# An antibody Fv against a BolA family regulator

Our target is a BolA family transcriptional regulator from an Acetobacteraceae bacterium.

Target sequence: MPESEQLVDSKPRFKRVSRILTEFFPGDSIKIVDESHRHAKHVGRIEKKGTAEGAEETHFAIEIASEKFKDLSRIDRQRMIHDLLKEEFETGLHSLKLSLKEI

Starting Fv, numbered sequentially along each chain: VH: EVQLVESGGDLVKPGGSLKLSCAASGFTSFVIGESWVRQTPDKRLEWVATIRFGGRYKYYPDTVKGRFTISRDNAKNTLYLQMSSLKSEDTAMYYCTRDTYGGGGSVGTMDYWGQGTSVTVSS VL: NIMMTQSPSSLAVSAGEKVTMNCKSSQSLLIEQLKESKLAWYQQKPGQSPKLLIYWASDRASGVPDRFTGSGSGTDFTLTISSVQTEDLAVYYCHQDYVSNSDTFGGGTKLEIK

Co-folded model of the target and the binder:
């Protein structure tokens, strides 16, 4: 039994993002890193409310290498990934760092 | 070459049902989403449904939620709008649209529109 | 829902004149991560389907003449036609799809050529 699937509730955004990107870039190299721990202590947010319930998955770094980028400009690649993850930004994803390479 | 073709529009009575189809052909670009937009007799445009990721996400405005269902058949490359409990205010020309990236001027908004299919809801 | 208000509702100009029409959203359409506003303009000529003119507030769709210019950000947007041609007779709609569960069009600006 894969223990990681039982832990989906602990990393629900990571799992959703992984599922979406794998569906749209099947067989491609995809690397997803949750960097939220580096940004959890924004001054205004600390003073508003504690984070004892768990840090939100708010900052991701994503690398994708795909033939699908061949005819897309750099800005269009960024626009496309943002549109793919639109619901995630609406529910608390704050920042993406992107490396989107054609192969 | 690239085409969206709607069909299934008809005259129906209030409370009736109708299923619209939109056949797509000639697309080589990356499709993010598909939508139905209607144009009422007063020429206002109103969004009525969106489907994203081949069916994973479906969105509706409150005016049609619970009465309309968007769906697609990936094998036939065909989008559907199942309409039920139809009201006179549902009378409109119904367009299907696509949000694409890649070819042409595609940039993740309704960059392709069909010619429309007419729905009239009248006693 | 995000309300989209267009003005004027109609106008008439002579060919060759400059035209400006406005679109205002009830909330910001700015996507901070991209620093771009999710606003589009559509042209609908008589008897035709809407056709995309401008996306991301200021980019022209393929085949759209450069006399069409989109500008603005956040809540206030403008479509400008620098020298109106007779074939520009149409209704012009602005549109936002900033959030997934809301898609809204403005009420349109009807452009007539004298």
């Amino acid at each position: 039994m894969p223990e990681s699937e039982q832990l989906v509730d602990s990393k629900p955004r990571f799992k959703r993002v992984s599922r979406i990107l794998t569906e749209f870039f099947p067989g491609d190299s995809i690397k997803i890193v949750d960097e939220s721990h580096r940004h959890a202590k924004h001054v205004g947010r600390i003073e508003k409310k504690g984070t004892a319930e768990g840090a939100e998955e708010t900052h991701f770094a994503i690398e994708i290498a795909s033939e699908k980028f061949k005819d897309l400009s750099r800005i269009d690649r960024q626009r496309m990934i943002h549109d793919l993850l639109k619901e995630e930004f609406e529910t608390g994803l704050h920042s993406l760092k992107l490396s989107l390479k054609e192969i | 070459e690239v085409q969206l073709v709607e069909s299934g529009g008809d005259l129906v009575k209030p409370g009736g049902s109708l299923k619209l189809s939109c056949a797509a052909s000639g697309f080589t670009s990356f499709v993010i989403g598909e939508s139905w937009v209607r144009q009422t007799p007063d020429k206002r445009l109103e969004w009525v449904a969106t489907i994203r990721f081949g069916g994973r996400y479906k969105y509706y405005p409150d005016t049609v939620k619970g009465r309309f269902t968007i769906s697609r058949d990936n094998a036939k490359n065909t989008l559907y709008l199942q309409m039920s409990s139809l009201k006179s205010e549902d009378t409109a020309m119904y367009y299907c649209t696509r949000d694409t990236y890649g070819g042409g001027g595609s940039v993740g908004t309704m960059d392709y529109w069909g010619q429309g299919t007419s729905v009239t809801v009248s006693s | 829902n995000i309300m989209m208000t267009q003005s004027p509702s109609s106008l008439a100009v002579s060919a060759g004149e400059k035209v400006t029409m406005n679109c205002k959203s009830s909330q910001s359409l700015l996507i901070e991560q991209l620093k771009e506003s999710k606003l589009a303009w559509y042209q609908q000529k008589p008897g035709q389907s809407p056709k995309l003119l401008i996306y991301w507030a200021s980019d022209r769709a393929s085949g759209v003449p450069d006399r069409f210019t989109g500008s603005g950000s956040g809540t206030d947007f403008t479509l400008t036609i620098s020298s109106v041609q007779t074939e520009d007779l149409a209704v012009y709609y602005c549109h936002q799809d900033y959030v997934s569960n809301s898609d809204t069009f403005g009420g349109g600006t009807k452009l007539e050529i004298k």

Every structure and every change in binding we discuss is computed, and none is measured.

## The CDR3 loops and their neighbours

Once VL S100I is in the sequence, predicted affinity is far lower. In the parent, our best design so far, this CDR-L3 serine hydrogen-bonds to target E90 through both backbone and side chain. Isoleucine has no hydroxyl to offer, which may be the problem, but the variant has no reliable pose to inspect.

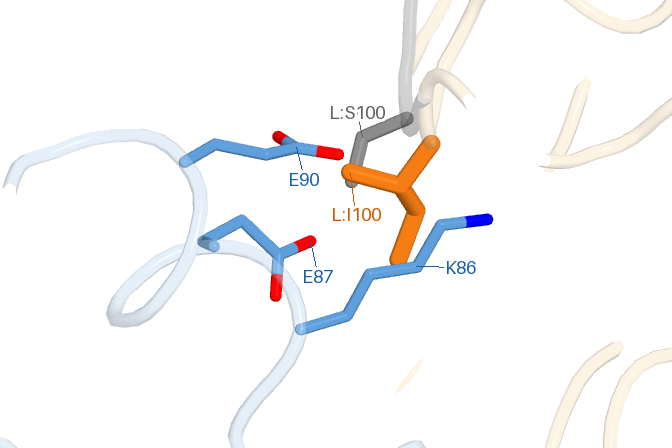
VL S100I on the parent's pose near target K86, E87 and E90, with the old side chain gray, the new one orange and target residues blue. Dashes in these pictures mark polar contacts in a single prediction; only those that persist from model to model count as bonds in the text.

The predicted effect of VH V31L/G102A with VL Y55N is much weaker binding. VH V31 has no stable contact, VH G102 grazes target L72, and framework residue VL Y55 grazes target R79. The model cannot place this variant with confidence, and such faint contacts don't tell us why.

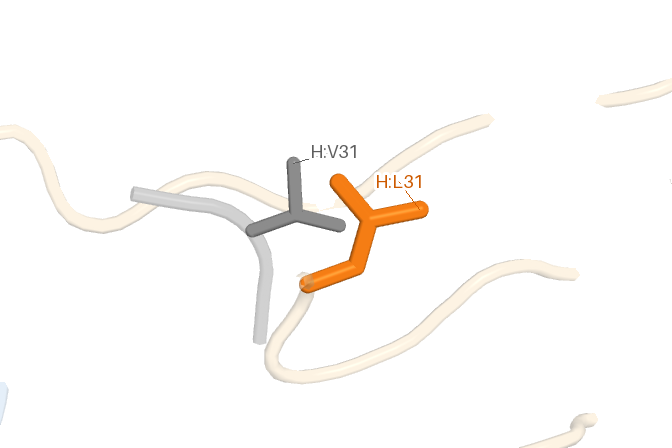
VH V31L on the parent's pose, with no target residue close enough to draw.

Introducing VH V31D/R52V with VL Y98W is predicted to lower binding sharply. Again, no dependable pose emerges. VH R52, in CDR-H2, normally forms a salt bridge with target E87 and a hydrogen bond to the backbone of target D83. Valine can do neither, so it is a suspect, though we cannot separate the three replacements.

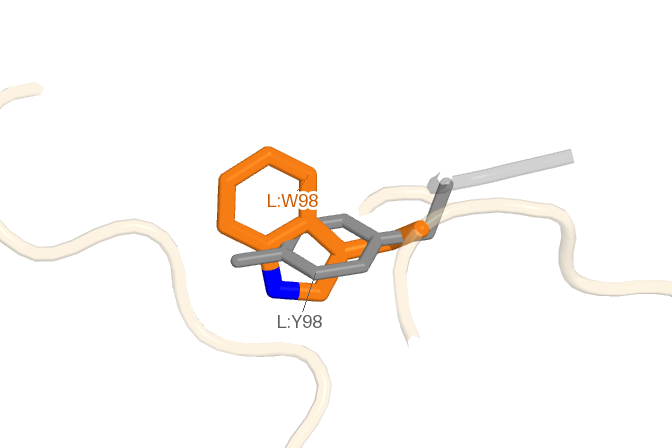
VL Y98W on the parent's pose, with no target residue within drawing range.

## CDR-L1, CDR-L2 and CDR-H3

The model says VL Q33L weakens the interface. The CDR-L1 glutamine rests against target F89, whereas leucine meets target S18 and I30 in a shifted pose. Perhaps a polar tip helps hold this loop in place.

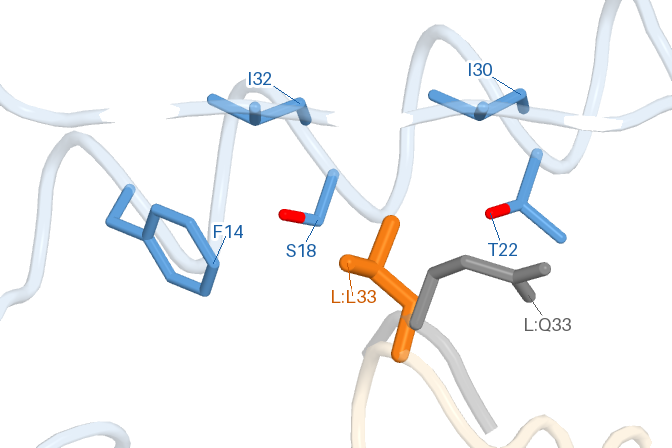
VL Q33L with target F14, S18, T22 and I30, the parent overlaid on the new pose.

Predicted affinity for the VL W56K variant goes down steeply. This CDR-L2 tryptophan lies against target R79, and an aromatic face suits arginine well. Lysine would put one positive charge beside another, which may be why no convincing pose survives.

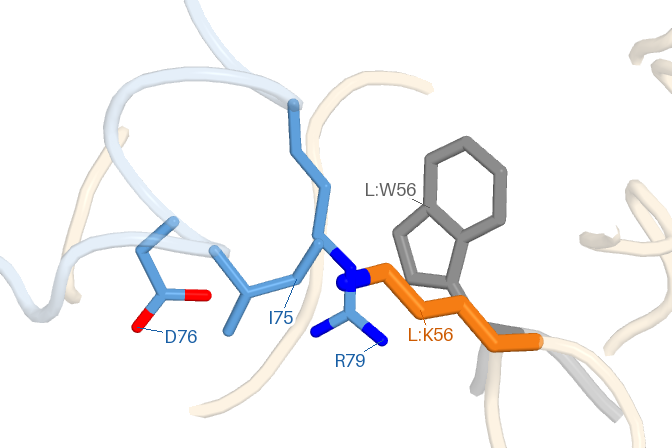
VL W56K on the parent's pose beside target I75, D76 and R79.

With VH G102Y in place, computed affinity is much lower. The CDR-H3 glycine only skims target L72. With tyrosine the pose changes and the ring just reaches target E87, suggesting that the original arrangement cannot accommodate it.

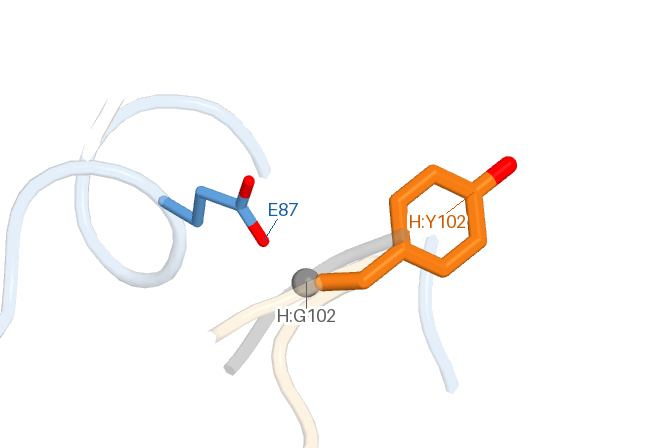
VH G102Y and target E87, the parent overlaid on the new pose.

## CDR-H1 and the CDR3 loops

The expected effect of VH F30V is stronger binding. In CDR-H1, phenylalanine sits against target F24, K68 and L84. Valine keeps the first two and trades L84 for M80, so a compact hydrophobic group seems to fit this patch better. This variant becomes the parent.

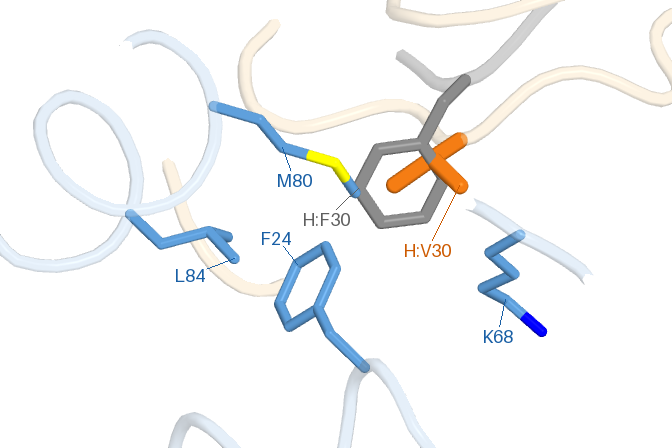
VH F30V among target F24, K68, M80 and L84.

Introducing VL V99S is expected to leave binding about where it was. Either side chain merely brushes target K86 and E90, so little seems to depend on this CDR-L3 position. We keep valine.

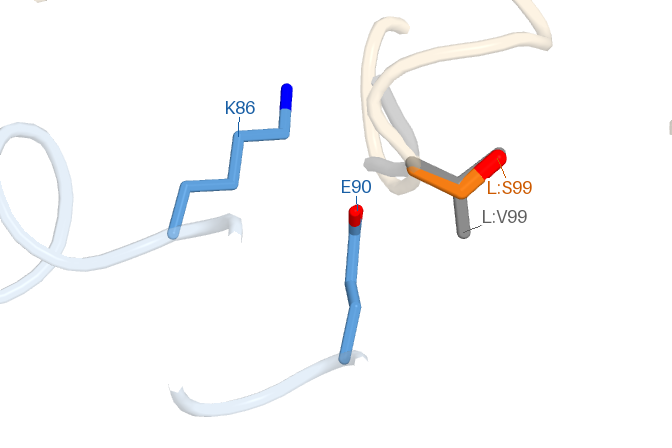
VL V99S near target K86 and E90.

According to the model, VH Y101R greatly weakens the interface. This CDR-H3 tyrosine lies along target R79, M80 and D83, hydrogen-bonding to the R79 backbone and to D83. Arginine might seem a natural partner for that aspartate, yet the pose moves and it only grazes target F24.

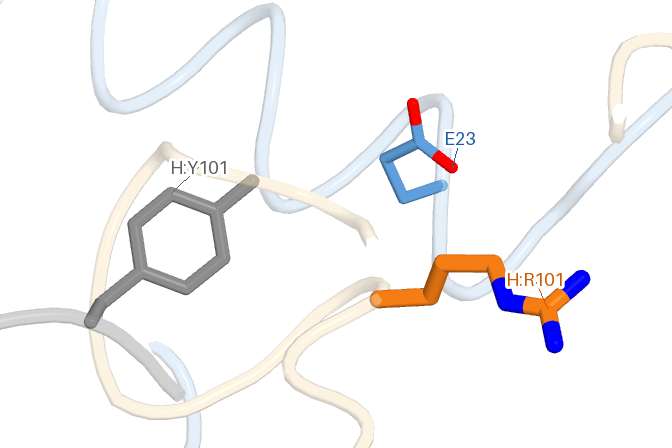
VH Y101R and target E23, the parent overlaid on the new pose.

## The loops around target H82 and D83

Predicted affinity for the VH G54N plus VL Q33D/L34M variant goes up. In the current parent, VL Q33 hydrogen-bonds to the backbone of target L96. Aspartate retains that bond, adds others to target H82 and S95, and nestles against target F89. VL M34 covers target Q78, R79 and H82 as leucine did, while VH N54 finds no lasting partner. The aspartate's network is a plausible explanation, but it is not tested alone. All three replacements carry forward.

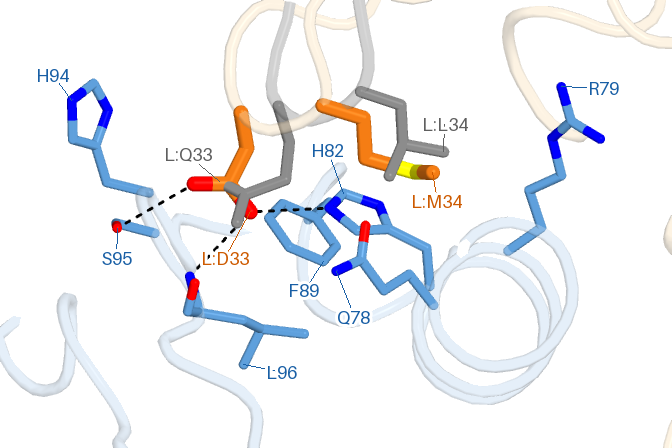
VL Q33D/L34M with target Q78, R79, H82, F89, S95 and L96.

Once VH Y101R is in this new parent, predicted affinity is lower. Tyrosine here touches target M80, D83 and L84 and hydrogen-bonds to D83, while arginine retains only M80. Across both backgrounds, a positive charge appears a poor substitute for the ring and hydroxyl.

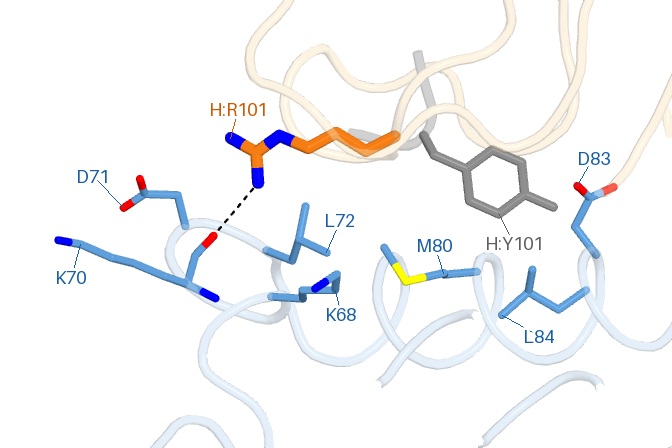
VH Y101R with target L72, M80, D83 and L84.

The computed effect of VH D99N is that binding gets neither stronger nor weaker. This CDR-H3 aspartate sits near the like charge of target D83, and asparagine turns that encounter into a hydrogen bond. VH Y101 loses touch with target L84, however, which might offset the benefit.

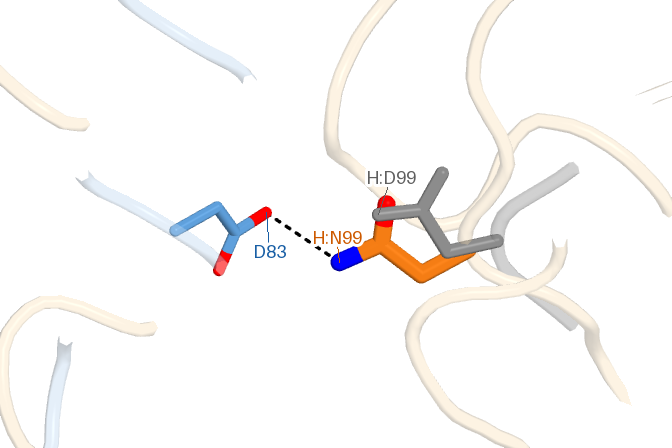
VH D99N beside target D83.

Introducing VH D99Y is also predicted to leave binding essentially intact. Tyrosine removes the charge but makes no consistent contact of its own. Together, these variants suggest that the repulsion costs little, and aspartate stays.

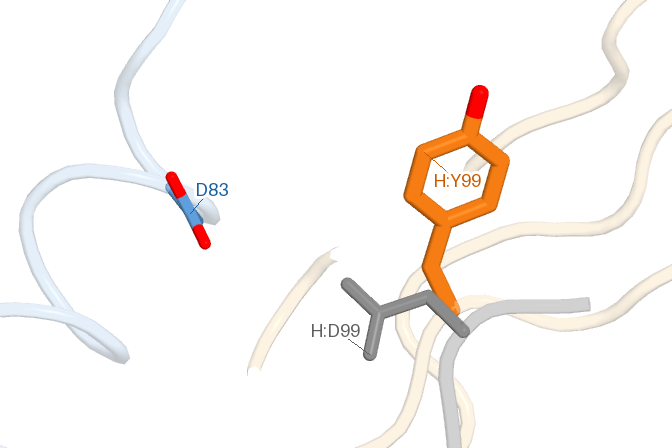
VH D99Y beside target D83.

## CDR-H2 and the surrounding loops

The model says VH F53L strengthens the interface. In the parent, this CDR-H2 phenylalanine contacts target I20 and L84. Leucine reaches target F24 as well, and nearby VH V30 regains target K68 and M80. As at VH 30, a smaller hydrophobic side chain appears to settle better. We take this as the parent.

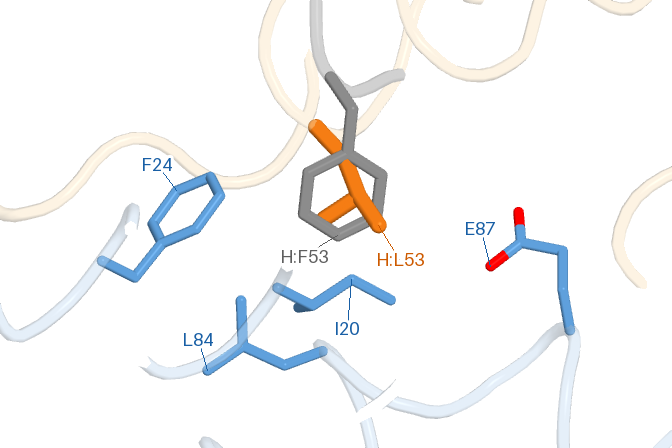
VH F53L with target I20, F24, L84 and E87.

Predicted affinity for the VL D33R variant stays about the same. Arginine gives up the hydrogen bonds to target S95 and L96, but still bonds to target H82 and leans on target F89. Polarity may therefore matter more here than the sign of the charge. We retain aspartate.

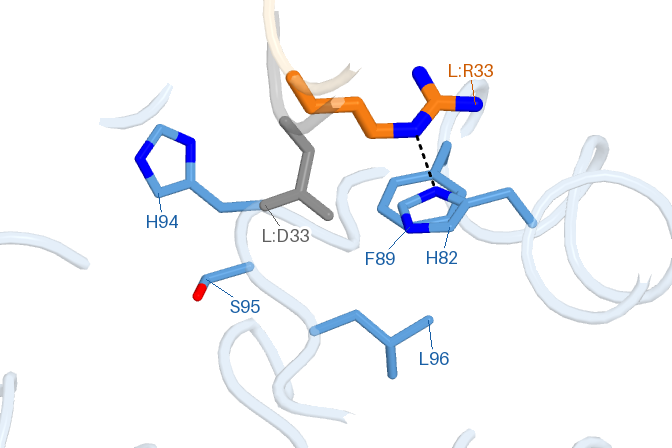
VL D33R with target H82, F89, S95 and L96.

Once VH I32L/Y59F/Y101N is in the sequence, expected affinity is far lower. VH L32 contacts target F24 instead of D83 and L84. VH F59 still touches target E87, but lacks the hydroxyl that bonded to it. VH N101 keeps only target M80, losing R79 and D83. That echoes the arginine variants, although any of the three replacements could contribute.

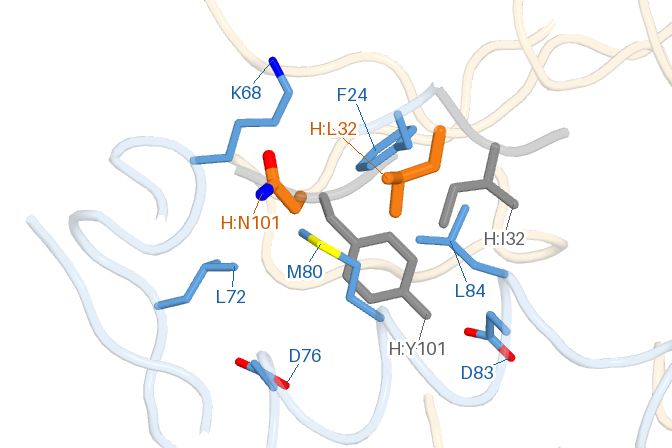
VH Y101N and I32L with target F24, M80, D83 and L84.

The predicted effect of VH G103D with VL D59E/S100G is much weaker binding. VH G103 grazes target D71, whereas aspartate has no steady contact. VL E59 preserves the salt bridge to target R79. VL G100 keeps its backbone bond to target E90, but loses the side-chain bond and the contact with target K86. The missing hydroxyl recalls VL S100I, though we cannot assign the loss to one replacement.

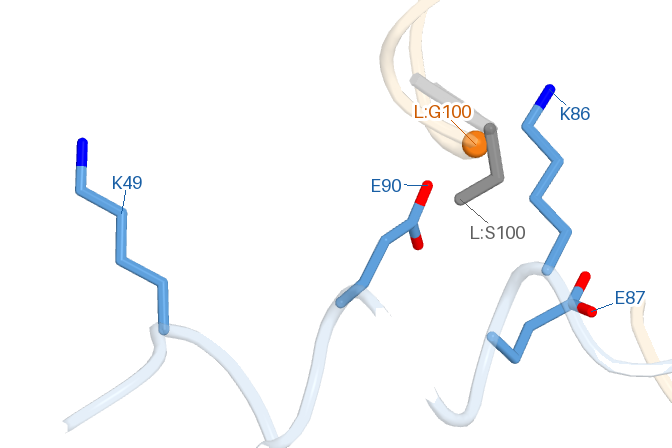
VL S100G with target K86, E87 and E90.

## What the target wants

The best design carries VH F30V/F53L/G54N and VL Q33D/L34M. It has a confidently modelled interface, where VH N54 now hydrogen-bonds to target E23, and is predicted to bind far more strongly than the starting Fv.

Final sequence: VH: EVQLVESGGDLVKPGGSLKLSCAASGFTSVVIGESWVRQTPDKRLEWVATIRLNGRYKYYPDTVKGRFTISRDNAKNTLYLQMSSLKSEDTAMYYCTRDTYGGGGSVGTMDYWGQGTSVTVSS VL: NIMMTQSPSSLAVSAGEKVTMNCKSSQSLLIEDMKESKLAWYQQKPGQSPKLLIYWASDRASGVPDRFTGSGSGTDFTLTISSVQTEDLAVYYCHQDYVSNSDTFGGGTKLEIK

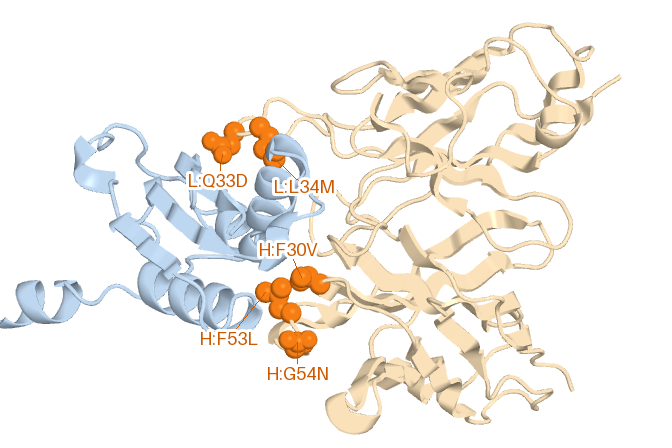
The final complex, with the target pale blue, the binder pale orange and side chains that differ from the start as orange spheres.

The predictions favor modest hydrophobic side chains over phenylalanine on the patch formed by target I20, F24, M80 and L84: valine at VH 30 and leucine at VH 53. They favor tyrosine at VH 101, lying along target R79, M80 and D83, and tryptophan at VL 56 against R79, which also pairs with VL E36 and D59.

Polar groups hold the rest of the modelled interface. VH R52 and Y59 engage target E87, the hydroxyl of VL S100 meets target E90, and VL 33 does best with a hydrogen-bonding side chain near target H82. Position 99 in each chain tolerates the replacements tried, without predicted gain.

The predictions argue against lysine at VL 56, arginine at VH 101, a bulky ring at VH 102, and purely hydrophobic side chains at VL 33 or VL 100.